# Fitting a nanobody to an EthD domain

A protein surface that mixes hydrophobic side chains, acidic groups and exposed backbone poses a chemical problem: a binder must cover the nonpolar parts without leaving buried polar groups unpaired. The site considered here, on an EthD domain-containing protein from Nocardioides, had all these features.

Target sequence: MFTVTFVLHEKSGSDRSEALQYWRTTHADVVRRVPGVAHYVQQHALGAPEGEPPFLGVASLSFADEAAFGVAAGSEEFAAAVADVANFADADRLPTAFTEDVVIVG

Starting nanobody: QVQLVESGGGLVQAGGSLRLSCGASGTISDLYMIGWYRQASGKQRELVASITSRDGLYYADSVKGRFTISRDNAKNTVYLQMNSLKPEDTAVYYCKALRISSDGLSFYWGQGTQVTVSS

The predicted pose of the binder on its target:
Amino acid sequence: MFTVTFVLHEKSGSDRSEALQYWRTTHADVVRRVPGVAHYVQQHALGAPEGEPPFLGVASLSFADEAAFGVAAGSEEFAAAVADVANFADADRLPTAFTEDVVIVG
Amino acid sequence: QVQLVESGGGLVQAGGSLRLSCGASGTISDLYMIGWYRQASGKQRELVASITSRDGLYYADSVKGRFTISRDNAKNTVYLQMNSLKPEDTAVYYCKALRISSDGLSFYWGQGTQVTVSS
């Protein structure tokens, strides 16, 4: 699996509950159109040990291999998904990395 | 900001060869992927070949064995060597880059270069 992981941050002046609802519904539908997605997982930050959560959540988008991600990355659907982030999260604070799952306890 | 400049297009006879170049400039240290796309008249744009910063390669089935993508890091240039050209390869060829950084993703397109393959 080839995974791209995004850390999403709250947009200034936005309602956290509304942002999470948009992400799980409207944005999820946009991501479903991206070709070759094998797994798509949203981790919604519901709280923190102290104070407010430092991020809105974490998204993981997985493909069979890097070539499959390359096809997706070239698609209009992927460009649309990236553009849609601004509708519920801070598009200027979107840390992105390639990750792999190392499952220690199933 | 990233700027992409294509060159090397032109008219060629079937069976011939062309080499396209995509020169990248600007804030290019975080470029993840540079790909060649083509759009034939009346058709949708399609990905032809791509190369990643991790040396991942992709080729469309229609060009495998005939086209080779490569990168010269010293010149910040990606090449598409097109051999055994067919009339079906006639299209406007575009270079596209995807920049992935710790701050997010950005897409950049070149202006395109025409490739015409005569029978």

Residues are numbered sequentially along each chain, not by an antibody scheme. All structures, and the effect of every substitution, were computed rather than measured. Each design was built on and compared with the reference, the best sequence so far, initially the starting nanobody.

## Y32F and S101D

Binder Y32, in CDR1, hydrogen-bonded to target E66 and lay against E66, F69 and F98, while S101, in CDR3, grazed target L94 and T96. The design ranked worse. F32 kept the aromatic contacts and reached target F2, but had no hydroxyl for E66. That loss or the new charge at 101 may have been responsible.

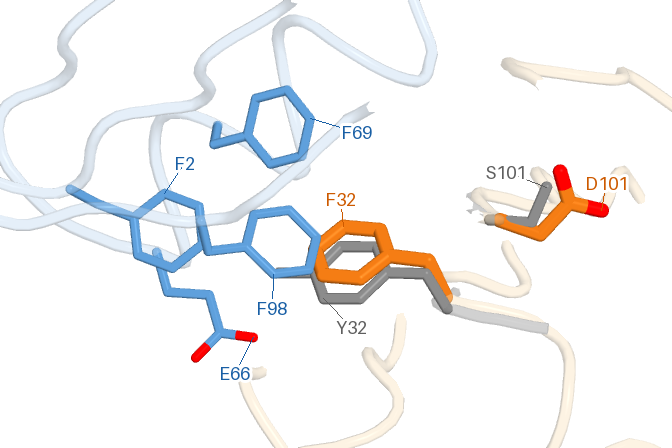
Y32F and S101D near target E66, F69 and F98, with old side chains gray, new ones orange and target residues blue. In every panel, a dashed line is a polar contact in that particular model; the text goes by what most predictions agree on, which may be fewer bonds.

## Y32S and K96R

Binder Y32 spanned target E66, F69 and F98, whereas K96 in CDR3 only skimmed target A73, G74 and S75. The modelled interaction weakened. R96 hydrogen-bonded to the target backbone at A73 and G74, but S32 retained only target F98, a loss that probably outweighed the gain.

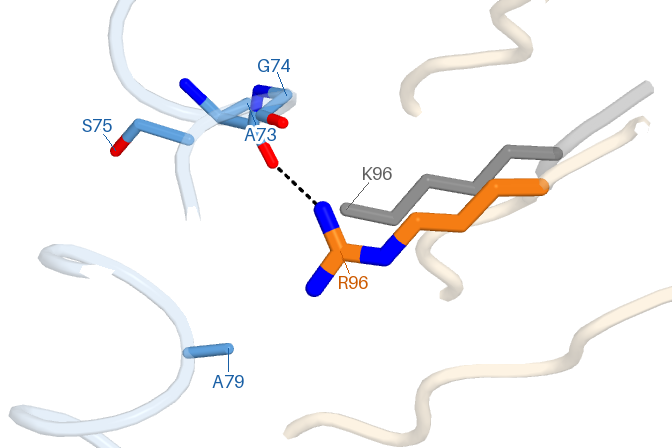
K96R beside target A73, G74 and S75.

## S101N and L105I

Binder S101 made little contact, while L105 in CDR3 nestled among target F6, F78, V82 and T96. The ranking was essentially unchanged, so the reference stood. N101 remained peripheral and I105 kept just target F6 and V82, suggesting some latitude in aliphatic shape.

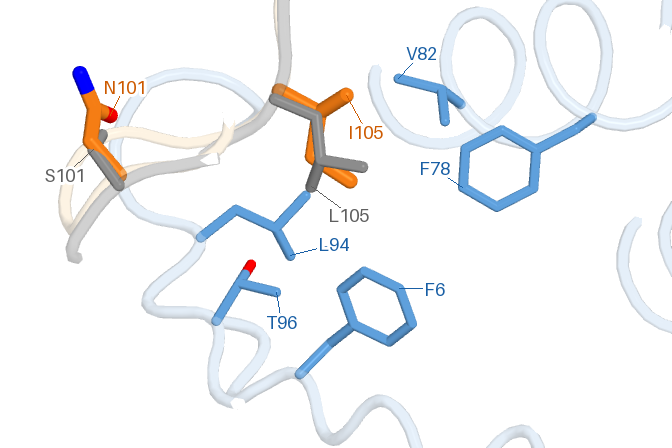
L105I and S101N with target F6, F78, V82 and T96.

## S101G and F107W

Binder S101 brushed target L94 and T96, and F107 in CDR3 covered target F78, A79 and V82. The design ranked about level and was not kept. W107 preserved those contacts and hydrogen-bonded to the target A73 backbone, but binder D103 and G104 lost their backbone bonds to target L94. Glycine may have loosened the loop, offsetting any gain.

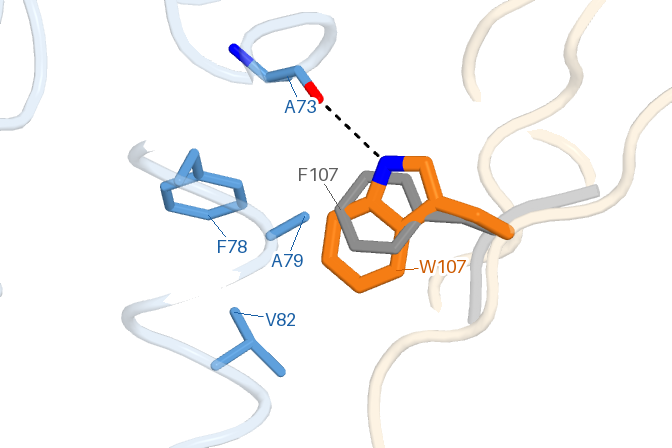
F107W with target A73, F78, A79 and V82.

## M33L, S101T and S106D

Binder M33 rested on target G70, S101 was marginal, and S106 had no stable partner. This was a better predicted binder and became the reference. L33 spread across target G70, A73 and G74, small residues that leave the helix open to close packing. T101 and D106 made little or no contact, so leucine was the likeliest contributor, though it was not tested alone.

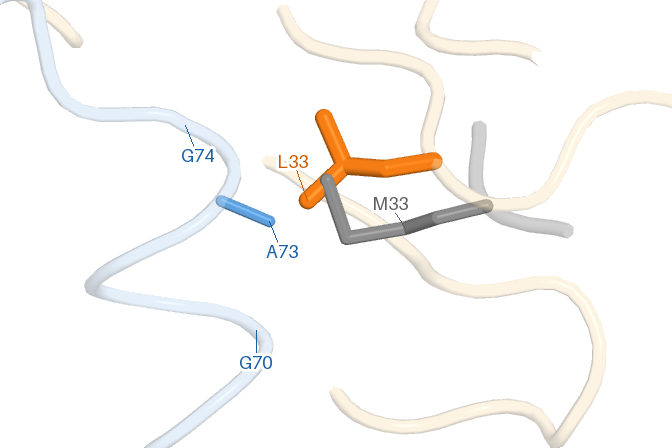
M33L against target G70, A73 and G74.

## S53N and G104R

Binder S53 in CDR2 lacked a lasting contact, and G104 shared a backbone hydrogen bond with target L94. The modelled interaction grew stronger, and both substitutions were carried forward. R104 exchanged that bond for a salt bridge to target D92, binder L105 gained contact with target L94, and N53 stayed unengaged. Charge pairing plausibly helped.

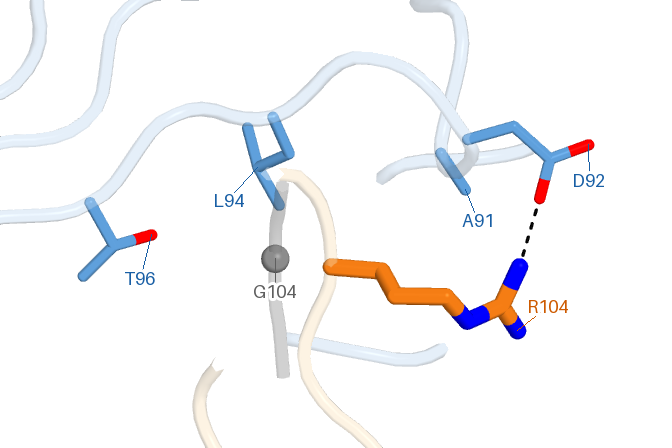
G104R near target D92 and L94.

## I100L and F107V

Binder I100 in CDR3 sat against target F69, T96 and F98, and F107 against target F78, A79 and V82. The design ranked far worse. L100 kept its partners, but V107 reached only target A79, pointing to lost hydrophobic coverage as a likely cause.

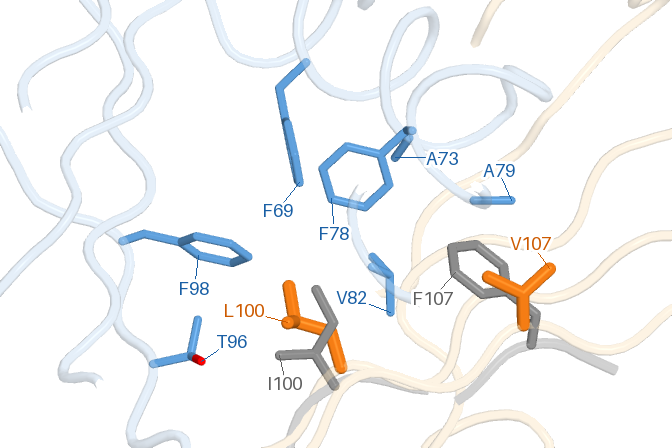
I100L and F107V with target F69, F78, A79, V82 and F98.

## K96Y, I100Q and F107Y

Binder K96 skirted target G74, S75 and A79, while I100 and F107 covered the patches around target F69 and F78. A much poorer predicted binder resulted. Y96 met target G74, and Y107 kept the ring's contacts and added target A73. Q100 hydrogen-bonded to the target T96 backbone but left F69 and F98, suggesting that a polar amide could not replace nonpolar packing.

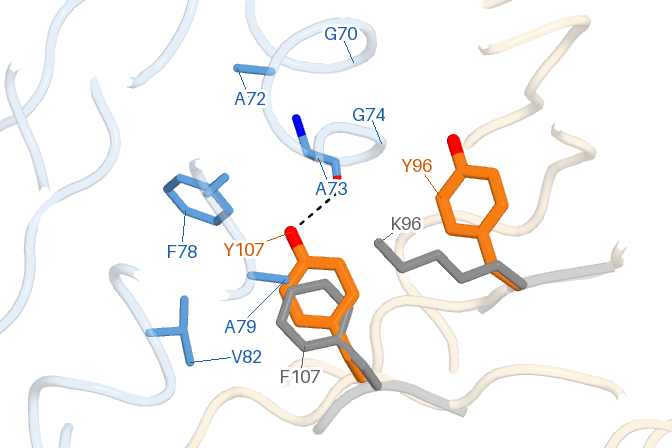
F107Y and K96Y with target A73, G74, F78 and V82.

## L98I and F107L

Binder L98 in CDR3 touched target A73, and F107 lay over target F78, A79 and V82. The pair ranked below the reference. Although I98 added target F69, L107 lost target V82, perhaps because leucine covered less surface than a ring.

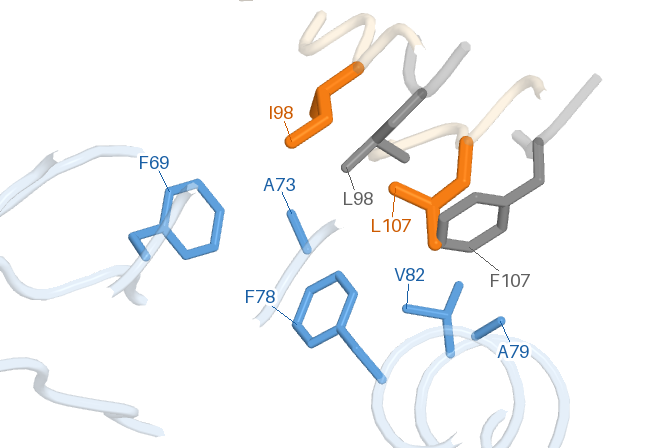
F107L and L98I with target F69, A73, F78 and V82.

## L98Y and I100Y

Binder L98 contacted target A73, and I100 contacted target F69, T96 and F98. The design ranked far worse, and no reliable complex was predicted. Two bulky rings may have crowded the interface, but there were no contacts to confirm this.

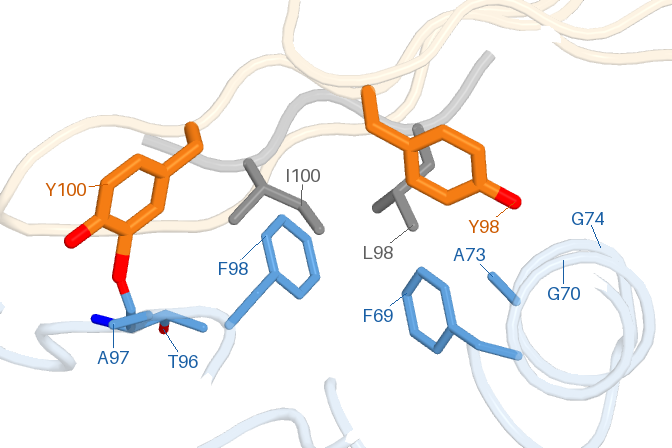
I100Y and L98Y with target F69, A73, T96 and F98.

## G56L and R99E

Neither binder G56 in CDR2 nor R99 in CDR3 consistently touched the target. The modelled interaction became far stronger, making this the new reference. L56 leaned on target E66, while E99 still had no partner. Added packing may have helped, as might an indirect effect of the charge reversal; the two were not separated.

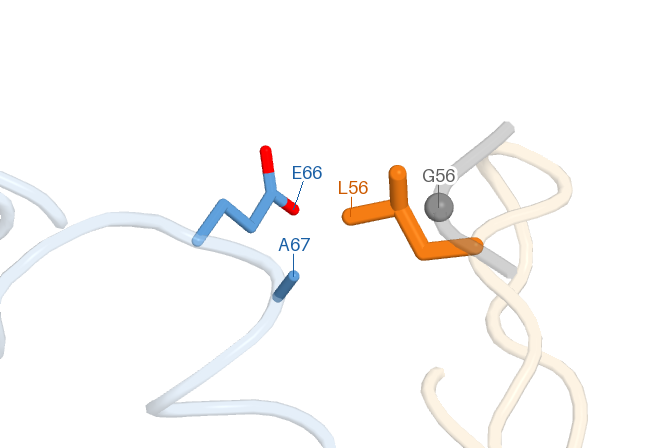
G56L beside target E66 and A67.

## S102P and F107L

Binder S102 lightly touched target L94, P95 and T96, and F107 covered target F78, A79 and V82. The result was a poorer predicted binder. P102 formed a backbone hydrogen bond with target T96, but L107 lost target F78, again suggesting that leucine could not span the patch.

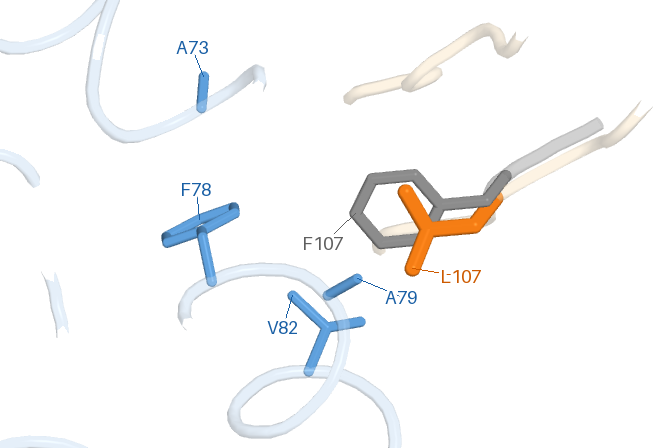
F107L with target F78, A79 and V82.

## L56F and I100R

Binder L56 rested on target E66, and I100 on target F69, T96 and F98. The ranking fell steeply, and the nanobody could not be placed with confidence. A long, charged side chain in the nonpolar site at 100 was a plausible cause, although F56 may have contributed.

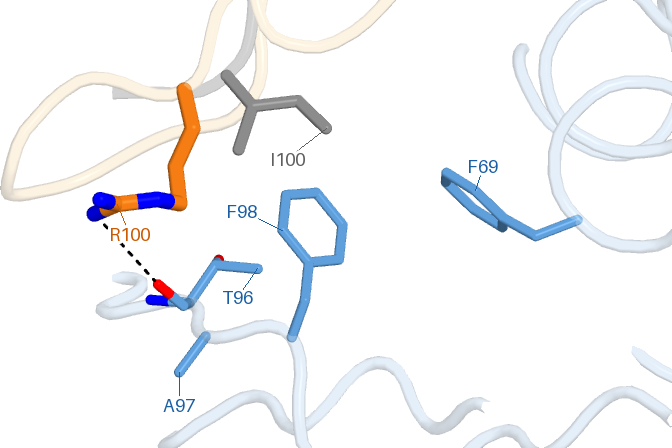
I100R near target F69, T96 and F98.

## S102A and D103W

Binder S102 grazed target L94, P95 and T96, and D103 paired its backbone with target L94. The modelled interaction held about steady, leaving the reference in place. A102 remained marginal, while W103 kept the bond and added target P95. A backbone contact presumably demanded little of the side chain.

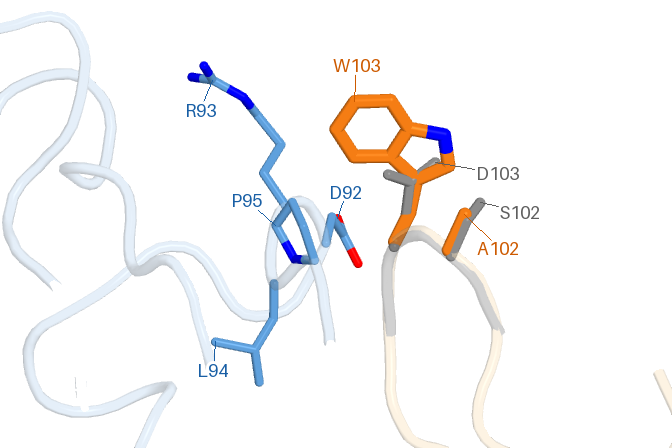
D103W and S102A beside target L94 and P95.

## Y32E, Y58D and D103G

Binder Y32 hydrogen-bonded to target E66 and touched F69 and F98; Y58 met target V71, and D103 bonded to target L94. This design was a far poorer predicted binder. The substituted positions kept their contacts except the bond to E66, and binder I100 lost target F69. The two new carboxylates may have been repelled by target E66 or been costly to bury.

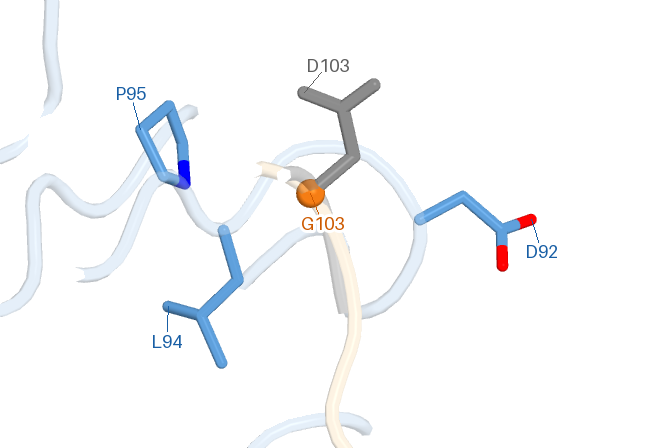
D103G near target D92, L94 and P95.

## R54Y, L56K and L105F

Binder R54 formed a salt bridge with target E66 and touched F98. Binder L56 also met E66, and L105 lay among target F6, F78, V82 and T96. The design ranked far below the reference, with no dependable binding geometry. Removing the salt bridge or overfilling the site at 105 could have contributed.

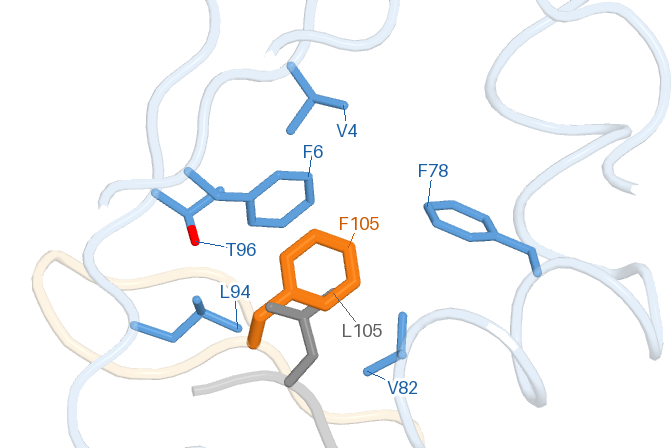
L105F among target F6, F78, V82 and T96.

## R54N, L56I and I100T

Binder R54 and L56 engaged target E66, while I100 covered target F69, T96 and F98. The modelled interaction weakened greatly. I56 touched target E66 and A67, but N54 and T100 scarcely reached the target. Losing both charge pairing and hydrophobic packing probably explained the decline.

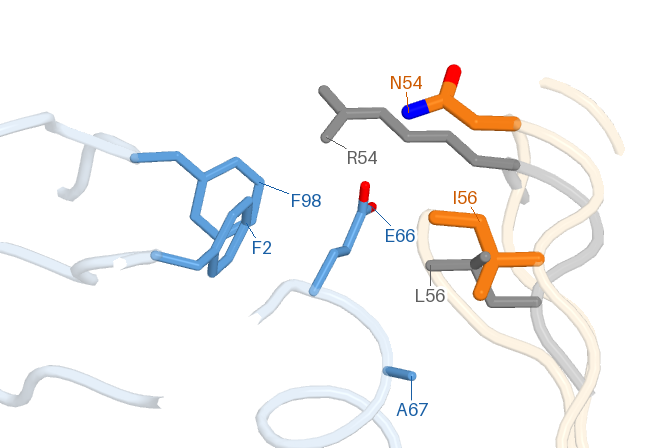
L56I and R54N with target E66, A67 and F98.

## S50V, L56F and T101Y

Binder S50 and T101 brushed target G70 and T96, respectively, and L56 lay against target E66. The design ranked much worse. V50 and Y101 stayed marginal, F56 added target A67, and binder L47 lost target G74. These modest contact changes did not explain so large a drop.

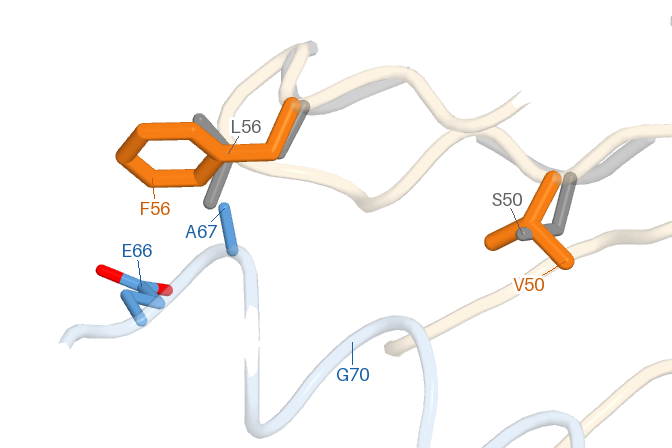
L56F and S50V with target E66, A67 and G70.

## The final design

The best design carried M33L, S53N, G56L, R99E, S101T, G104R and S106D. It ranked far better than the starting nanobody, and its interface was predicted with confidence.

Final sequence: QVQLVESGGGLVQAGGSLRLSCGASGTISDLYLIGWYRQASGKQRELVASITNRDLLYYADSVKGRFTISRDNAKNTVYLQMNSLKPEDTAVYYCKALEITSDRLDFYWGQGTQVTVSS

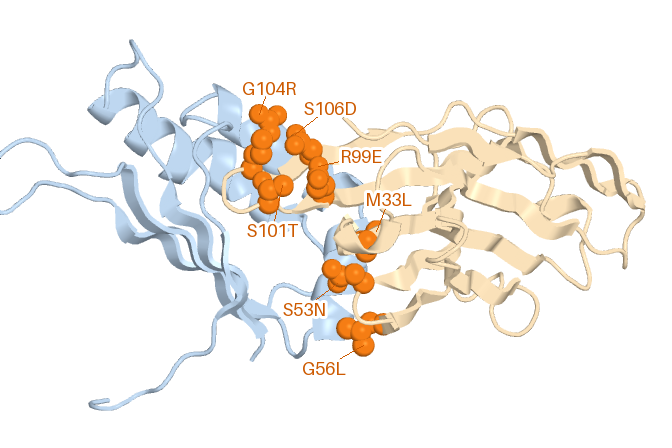
The final complex, with the target pale blue, the binder pale orange and side chains that differ from the start as orange spheres.

## What this target wants from a binder

The predictions favored a hydrophobic core in CDR3: isoleucine at 100 against target F69 and F98, leucine or isoleucine at 105 against target F6 and V82, and an aromatic ring at 107 across target F78, A79 and V82. Binder L33 and L98 covered the small helix residues around target A73.

Around this core, the favored designs paired the target's acids, with binder Y32 and R54 meeting target E66 and binder R104 meeting target D92. Binder L56 added packing on E66 and arrived with E99 in the largest predicted gain. Binder position 103 bonded through its backbone and accommodated tryptophan.

The predictions disfavored designs with polar, charged or aromatic residues at binder position 100, aliphatic residues at 107, or replacements for Y32, R54 or L56. Because substitutions always came in groups, these preferences remain inferences. New hydrogen bonds repeatedly failed to rescue designs that gave up packing on the target's phenylalanines.